Target, glutaredoxin from Finegoldia: MFEINVYTTNDDPLYDKTIKCIKDVLGEEDFNTYVRVLNIAKNEVSKEFLLENKINCVPVVRCNNYLVVGYDPEKIEKYINKGFDEYMQSKK

Starting nanobody, numbered sequentially along the chain: QVQLQESGGGLVQAGGSLRLSCAASGSDVSESMMTWYRQAPGKQREWVATMLPDDQLVYASSVEGRFTLSRDNAKNTVYLQMNSLKPEDTAVYYCNLFSLLGSYWGQGTQVTVSS

Computed backbone of the complex, before any changes:
């Protein structure tokens, strides 16, 4: 199943900007369908993922094998679009 | 034990400048997510600016162009240079250090901007 993961924590100062950016790219329906928010304060597996990738901050947006560390709206748009294209190709 | 100490606050006239410092011990600021918040009396705490470990800088729209983050790794200190100060910038400014190991706060420094 195709997912876009947003790694965050309690009181992440960049969370709202990141969510708005993703919604601007996907629209509300696709956001609700594909985006999963992972709070590392409540989800040890999600925290371990960041540690294994040597990432020591939030937010992180993951789409397929692409990661956006921090807040980078150009990369968020680019990698979400690339991830959707790859997903649609894999369905053929 | 991670400890943060803010300094550099004070009273300044509108249009003036101040530089806030956040000195850290027990963790490296260069490997942490460093954030400034502010809180005016009777209002909710407001995000001001964040410096990420890769030196990515993100500012709230209300301060962008006026405030500048920087870091001195030798002193393990983050700075907030505040220019073109306005009365609405009046608040207690807090420094936060976040890493996957924890989130830590200083006690704050008062900034007062008079008209």
């Amino acid at each position: 199943m195709f997912e876009i993961n947003v790694y965050t924590t309690n009181d992440d100062p960049l969370y709202d900007k990141t969510i708005k950016c993703i919604k601007d790219v996907l629209g509300e329906e696709d956001f609700n369908t594909y985006v999963r928010v992972l709070n590392i304060a409540k989800n040890e597996v999600s925290k371990e993922f960041l540690l294994e990738n040597k990432i020591n901050c939030v937010p992180v947006v993951r789409c397929n094998n692409y990661l956006v560390v921090g807040y980078d709206p150009e990369k968020i748009e680019k990698y979400i679009n690339k991830g959707f294209d790859e997903y649609m190709q894999s369905k053929k | 034990q991670v400890q943060l100490q803010e300094s550099g606050g004070g009273l300044v006239q509108a249009g003036g400048s101040l530089r806030l410092s956040c000195a850290a011990s027990g963790s490296d600021v260069s490997e942490s997510m460093m954030t400034w918040y502010r809180q005016a009396p009777g209002k909710q705490r407001e995000w001001v600016a964040t410096m990420l470990p890769d030196d990515q800088l993100v500012y709230a729209s209300s301060v962008e162009g006026r405030f500048t983050l920087s870091r001195d790794n030798a002193k393990n200190t983050v700075y907030l240079q505040m220019n073109s100060l306005k009365p609405e910038d009046t608040a207690v400014y807090y420094c936060n250090l976040f890493s996957l190991l924890g989130s830590y706060w200083g006690q704050g420094t008062q900034v007062t901007v008079s008209s």

All structures and binding effects described here are computed predictions, not laboratory measurements.

## Mutant 1

Q: What does M33Q/L52F, in the binder's CDR1 and CDR2, do to the starting design?

A: It is predicted to be beneficial and becomes the baseline. Binder Q33 gives up methionine's nonpolar contacts with target P13, L14 and V58, keeps C57, and adds a hydrogen bond to the target V58 backbone. The ring of binder F52 retains leucine's contacts with target L14, C57 and G70 and reaches P59 and Y71 too. Either the new bond or the broader hydrophobic coverage could explain the gain.

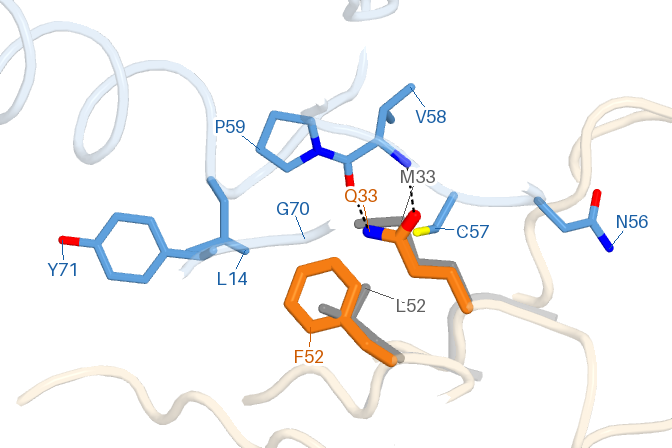
M33Q/L52F, with old side chains in gray and new ones in orange, beside target residues in blue, including L14, C57, V58, P59 and Y71. The close-ups each come from a single predicted structure, whose polar contacts are dashed; the discussion ignores those that don't recur across predictions.

## Mutant 2

Q: How does E31H/Q56I, in CDR1 and CDR2, compare with the baseline?

A: The pair is predicted to be neutral and is not kept. Binder residue 31 still bonds to target N56 through the backbone, which needs no particular side chain. Binder I56 trades glutamine's hydrogen bond and packing at target Y71 for contact with D72, suggesting that the bond is dispensable here.

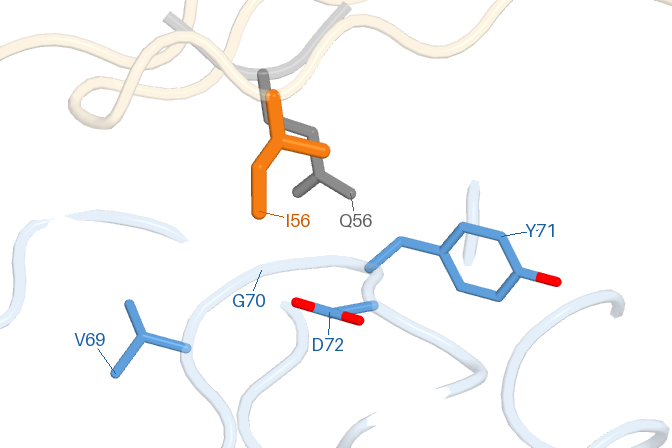
Q56I beside target V69, G70, Y71 and D72.

## Mutant 3

Q: Q33V/S99T puts branched side chains in CDR1 and CDR3. What follows?

A: Affinity is expected to fall sharply, so the baseline stays. Valine cannot make glutamine's hydrogen bond to the target V58 backbone, and binder F52, P53 and F98 all lose contact with target C57. Binder T99 rests against target N56, which serine only grazes. Either swap may disturb the fit around C57.

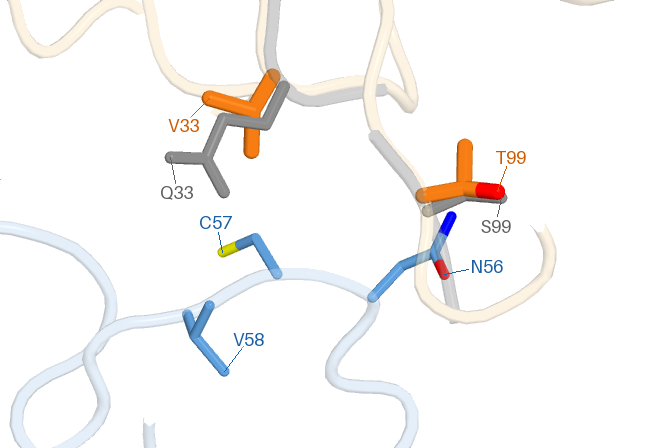
Q33V/S99T with target N56, C57 and V58.

## Mutant 4

Q: What happens when Q56F/L100F adds aromatic rings to CDR2 and CDR3?

A: The mutant is a much poorer predicted binder and is dropped. Binder F100 gains contacts with target I40 and C57 but loses the backbone hydrogen bond to N56. Binder F56 cannot bond to the target Y71 backbone, and binder F52 loses touch with that tyrosine. The extra hydrophobic surface apparently fails to repay these losses.

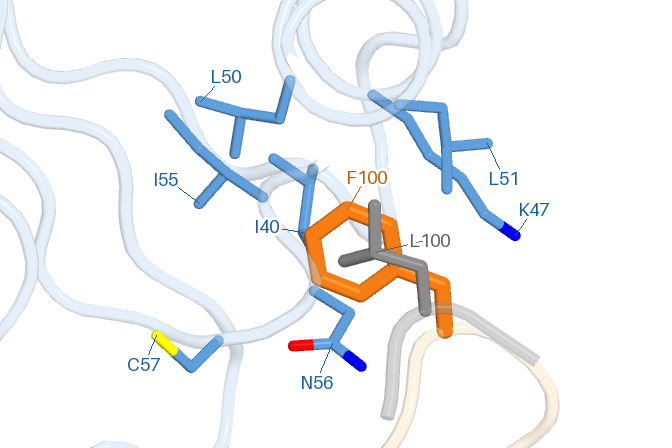
L100F among target I40, K47, L50, L51, N56 and C57.

## Mutant 5

Q: How does P53M/S99I, in CDR2 and CDR3, fare?

A: By the model it is far less likely to bind, and it is set aside. Binder P53 lies against target C57, whereas methionine meets target N56 instead, as do binder I99 and L100. Losing proline's rigidity or crowding that asparagine could each be responsible.

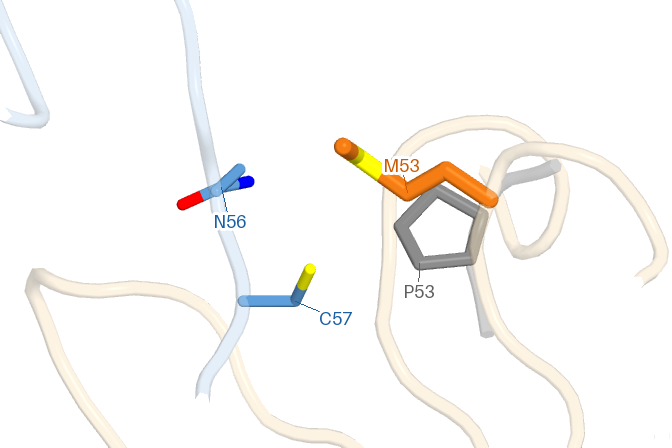
P53M next to target N56 and C57.

## Mutant 6

Q: What is the effect of T50L/F52N, both in CDR2?

A: It is predicted to be strongly deleterious and is discarded. Small, polar binder N52 keeps only target C57, giving up the ring's contacts with L14, P59, G70 and Y71. The binder's new leucine adds target P13, but binder W47 loses target L14. Uncovering this hydrophobic patch is the likely cost.

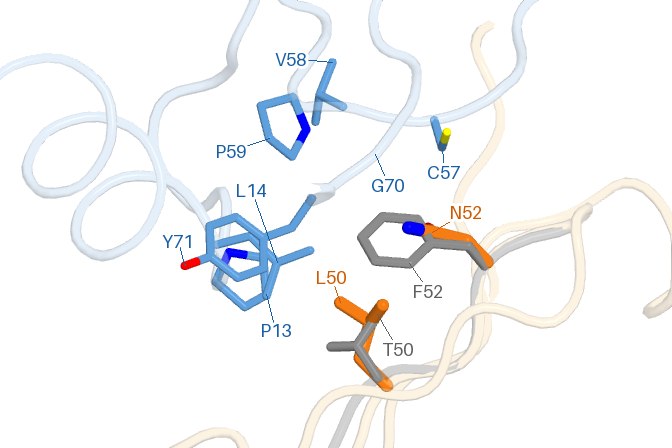
T50L/F52N with target P13, L14, C57, P59, G70 and Y71.

## Mutant 7

Q: E31A/Q56D removes an acid from CDR1 and adds one to CDR2. With what result?

A: The swaps are expected to reduce affinity greatly, and neither is kept. Binder A31 preserves the backbone bond to target N56. Binder D56, however, loses its hold on target Y71 and places a negative charge near target D72, making repulsion a plausible cause.

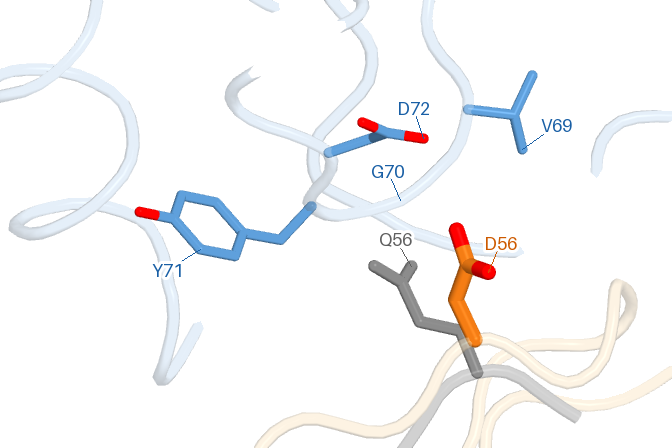
Q56D near target V69, G70, Y71 and D72.

## Mutant 8

Q: What do the adjacent CDR3 swaps S99Q/L100K do?

A: They give a far poorer predicted binder, and the baseline stands. Binder L100 nestles against target L50 and L51 and makes backbone hydrogen bonds to K47 and N56; lysine merely brushes N56. Binder L101 picks up target I40, K47 and L51, and binder Q99 meets target N56, which loses its bond to binder E31. A charged side chain probably suits this leucine-lined surface badly, though Q99 may contribute.

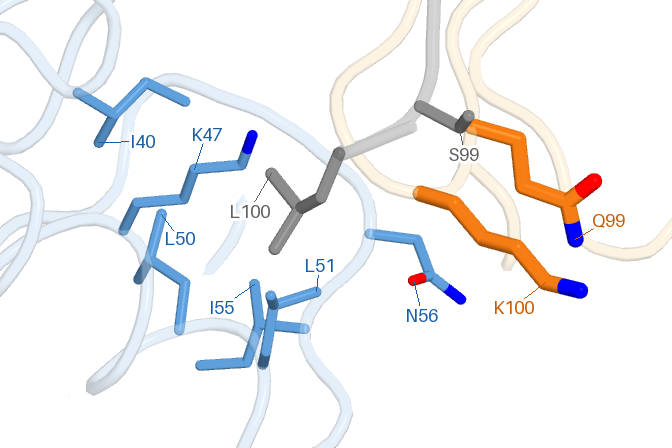
S99Q/L100K with target I40, K47, L50, L51 and N56.

## Mutant 9

Q: Where does E31L/T50W, in CDR1 and CDR2, stand against the baseline?

A: It is much less likely to bind, by the model, and is dropped. The nanobody cannot be placed reliably on the target, so no new contacts explain the result. Binder T50 sits against target L14 in the baseline, and tryptophan may be too bulky there.

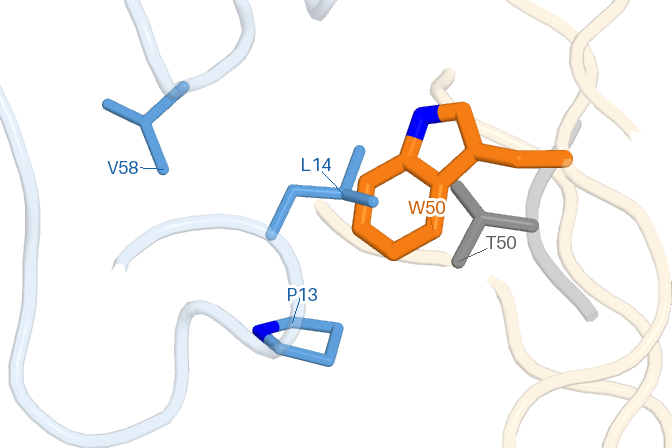
T50W with target P13, L14 and V58.

## Mutant 10

Q: What comes of F98A/L100K in CDR3?

A: A large loss of affinity is predicted, so the baseline is unchanged. The modelled arrangement is too uncertain to read. Alanine removes the ring that covers target T9, C57 and V58, while lysine replaces the leucine facing target L50 and L51, so two hydrophobic anchors are probably lost together.

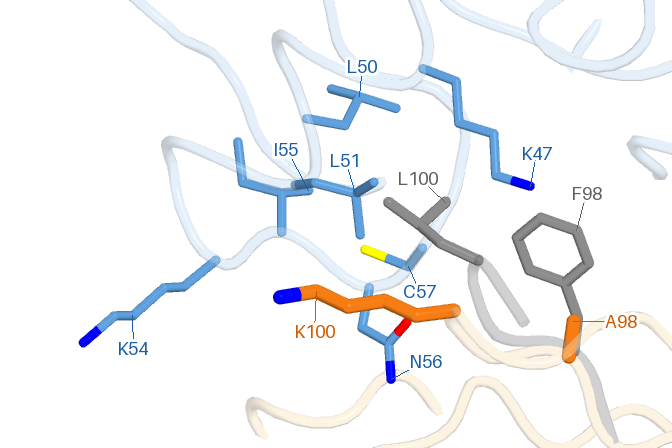
F98A/L100K laid onto the baseline's pose, with target K47, L50, L51, N56 and C57.

## Mutant 11

Q: E31K/L100R brings positive charges to CDR1 and CDR3. How does it do?

A: The pair is predicted to be deleterious and is not adopted. Both positions keep their backbone bonds to target N56. Binder R100 adds another hydrogen bond to that asparagine and lies along target L51, K54 and I55, but loses L50 and the bond to K47. The new contacts seem an incomplete substitute for leucine's fit, although K31 may share the blame.

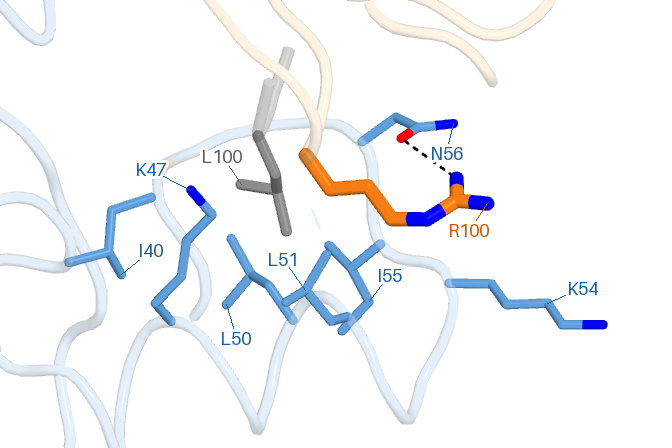
L100R among target K47, L50, L51, K54, I55 and N56.

## Mutant 12

Q: How does F52L/F98V, in CDR2 and CDR3, affect the design?

A: It is expected to reduce affinity severely and is rejected. No dependable complex emerges. Both baseline rings touch target C57, and smaller aliphatic side chains would cover less of its surroundings. Binder L52 does form an interface in the starting design, which casts suspicion on F98V or the combination.

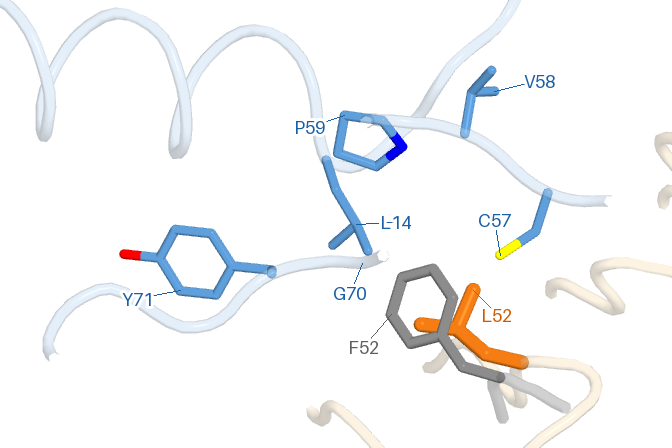
F52L with target L14, C57, P59, G70 and Y71.

## Mutant 13

Q: What do the neighboring CDR2 swaps Q56R/L57T do?

A: They are expected to enhance affinity, and both enter the baseline. Binder R56 hydrogen-bonds to the backbones of target V69 and Y71, where glutamine bonds only to Y71. Its positive charge may also suit nearby target D72. Binder residue 57 has no lasting target contact before or after, so any contribution from it is probably indirect.

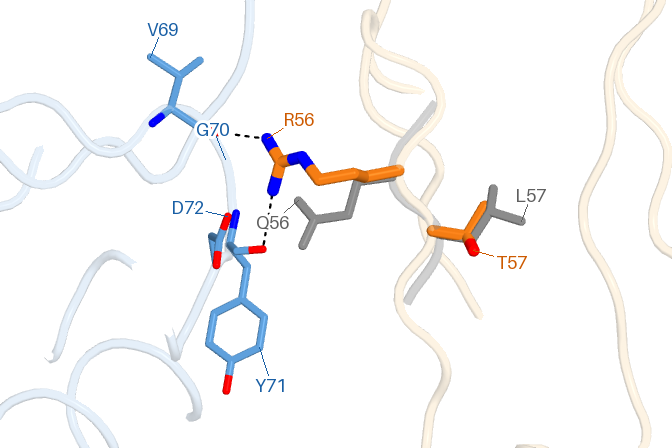
Q56R/L57T with target V69, G70, Y71 and D72.

## Mutant 14

Q: D55G/L100V trims side chains in CDR2 and CDR3. What is the outcome?

A: This is a better predicted binder and takes over as the baseline. Binder V100 keeps target L50, L51 and the backbone bond to N56; it loses the bond to K47 but fits against I40, K47 and N56. Binder L101 now reaches target L51. Compact valine appears to suit this surface. Binder residue 55 makes no consistent contact either way, though glycine could alter the loop's shape or help by removing a charge.

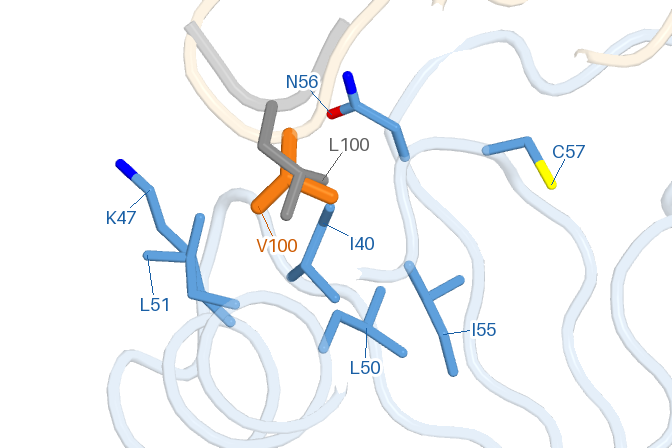
L100V among target I40, K47, L50, L51 and N56.

## Mutant 15

Q: How does F52E/V58Y, within the binder's CDR2, compare?

A: It is predicted to be highly deleterious and goes no further. Binder E52 only skims target L14, C57, G70 and Y71, and binder T50 loses target L14. New hydrogen bonds run from binder Y58 and Y37 to the backbones of target Y71 and D11, respectively. They apparently cannot offset replacing a ring with a charge on a nonpolar patch.

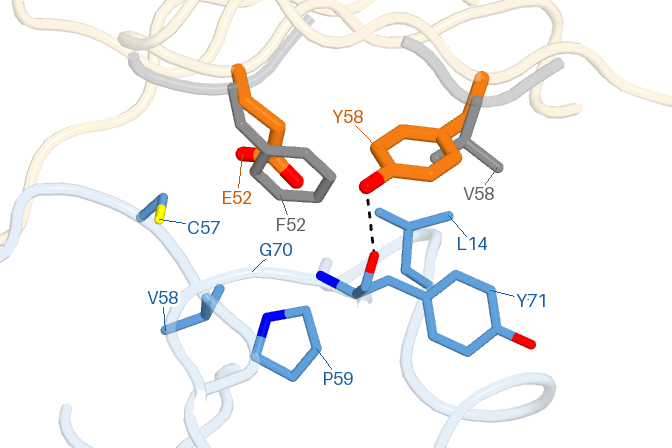
F52E/V58Y with target L14, C57, P59, G70 and Y71.

## Mutant 16

Q: What happens with Q33M/F98W, in CDR1 and CDR3?

A: Predicted affinity is about the same, and the baseline stays. Binder M33 exchanges the hydrogen bond for nonpolar contact with target P13 and V58. Binder W98 keeps target T9, C57 and V58 and adds I40 and N56, the same residues that binder V100 loses. These trades may simply cancel.

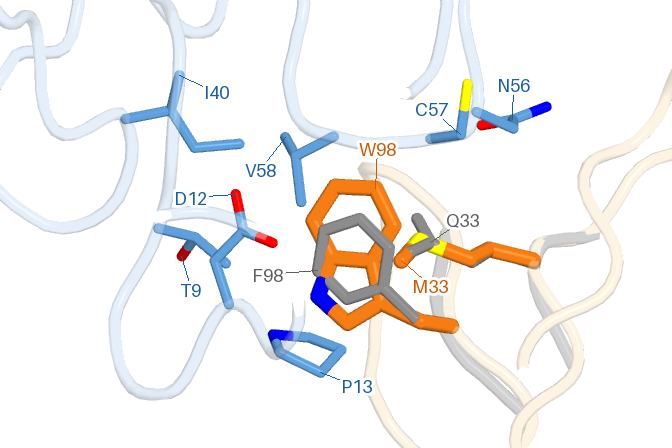
Q33M/F98W with target T9, P13, I40, N56, C57 and V58.

## Mutant 17

Q: What does Q33Y/F98H do at the same two positions?

A: The model makes binding far less likely, and neither swap is retained. It finds no trustworthy placement, so the cause is uncertain. Tyrosine may be too large for glutamine's place beside target C57 and V58, and histidine too polar to stand in for phenylalanine.

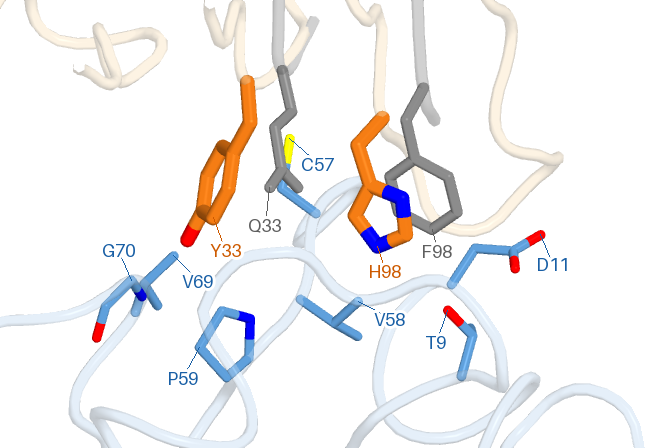
Q33Y/F98H with target T9, D11, C57, V58 and P59.

## Mutant 18

Q: Q33M/R56Q restores two starting residues in CDR1 and CDR2. How does it fare?

A: It is a poorer predicted binder, so the baseline holds. Binder M33 again touches target P13, C57 and V58 without a hydrogen bond. Binder Q56 loses arginine's two backbone bonds and scarcely reaches target Y71 and D72. Since Q33M is tolerated alongside F98W, R56Q is the likelier cause, though it is not tested alone.

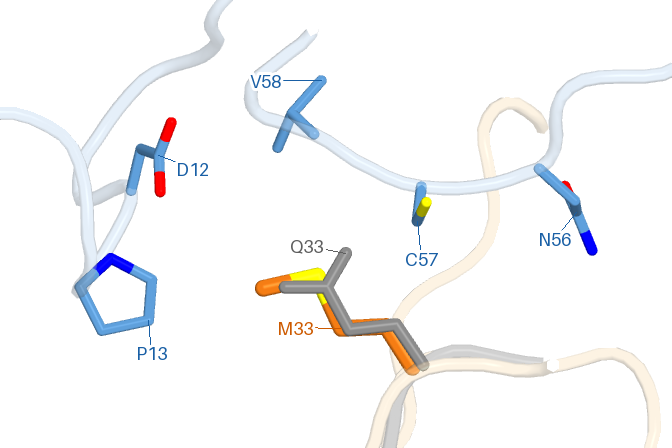
Q33M with target P13, N56, C57 and V58.

## The resulting design

The overall best design carries M33Q/L52F/D55G/Q56R/L57T/L100V, from mutants 1, 13 and 14. It is a far better predicted binder than the starting nanobody, and its interface is modelled with confidence.

Final sequence: QVQLQESGGGLVQAGGSLRLSCAASGSDVSESQMTWYRQAPGKQREWVATMFPDGRTVYASSVEGRFTLSRDNAKNTVYLQMNSLKPEDTAVYYCNLFSVLGSYWGQGTQVTVSS

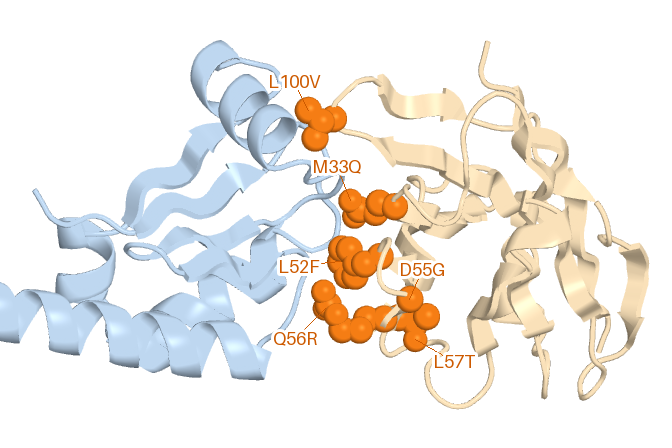
The whole final complex, with the target in pale blue, the binder in pale orange and the side chains that differ from the start as orange spheres.

## What this target wants

The predictions favor hydrophobic coverage around target C57, supported by hydrogen bonds to the target's backbone. Because the swaps come in pairs, each position's preference is an inference. Binder position 52 does best with phenylalanine, spanning target L14, C57, P59, G70 and Y71. Binder position 98 wants a large hydrophobic ring over target T9, C57 and V58: phenylalanine, or tryptophan when paired with binder M33. At binder position 100, valine or leucine suits target L50 and L51 while preserving the backbone bond to N56.

Among the polar contacts, the predictions favor arginine at binder position 56, bonding to the backbones of target V69 and Y71. Glutamine at binder position 33 bonds to the target V58 backbone, with similarly flexible methionine a possible alternative. Binder position 31 works through a backbone bond and appears less demanding.

The predictions disfavor small or polar replacements for the rings at binder positions 52 and 98, a charge or an aromatic ring at 100, valine or tyrosine at 33, and an acid at 56, near target D72. Enlarging binder T50 or S99, or replacing binder P53, occurs only in much poorer predicted binders, so those residues are best left as they are.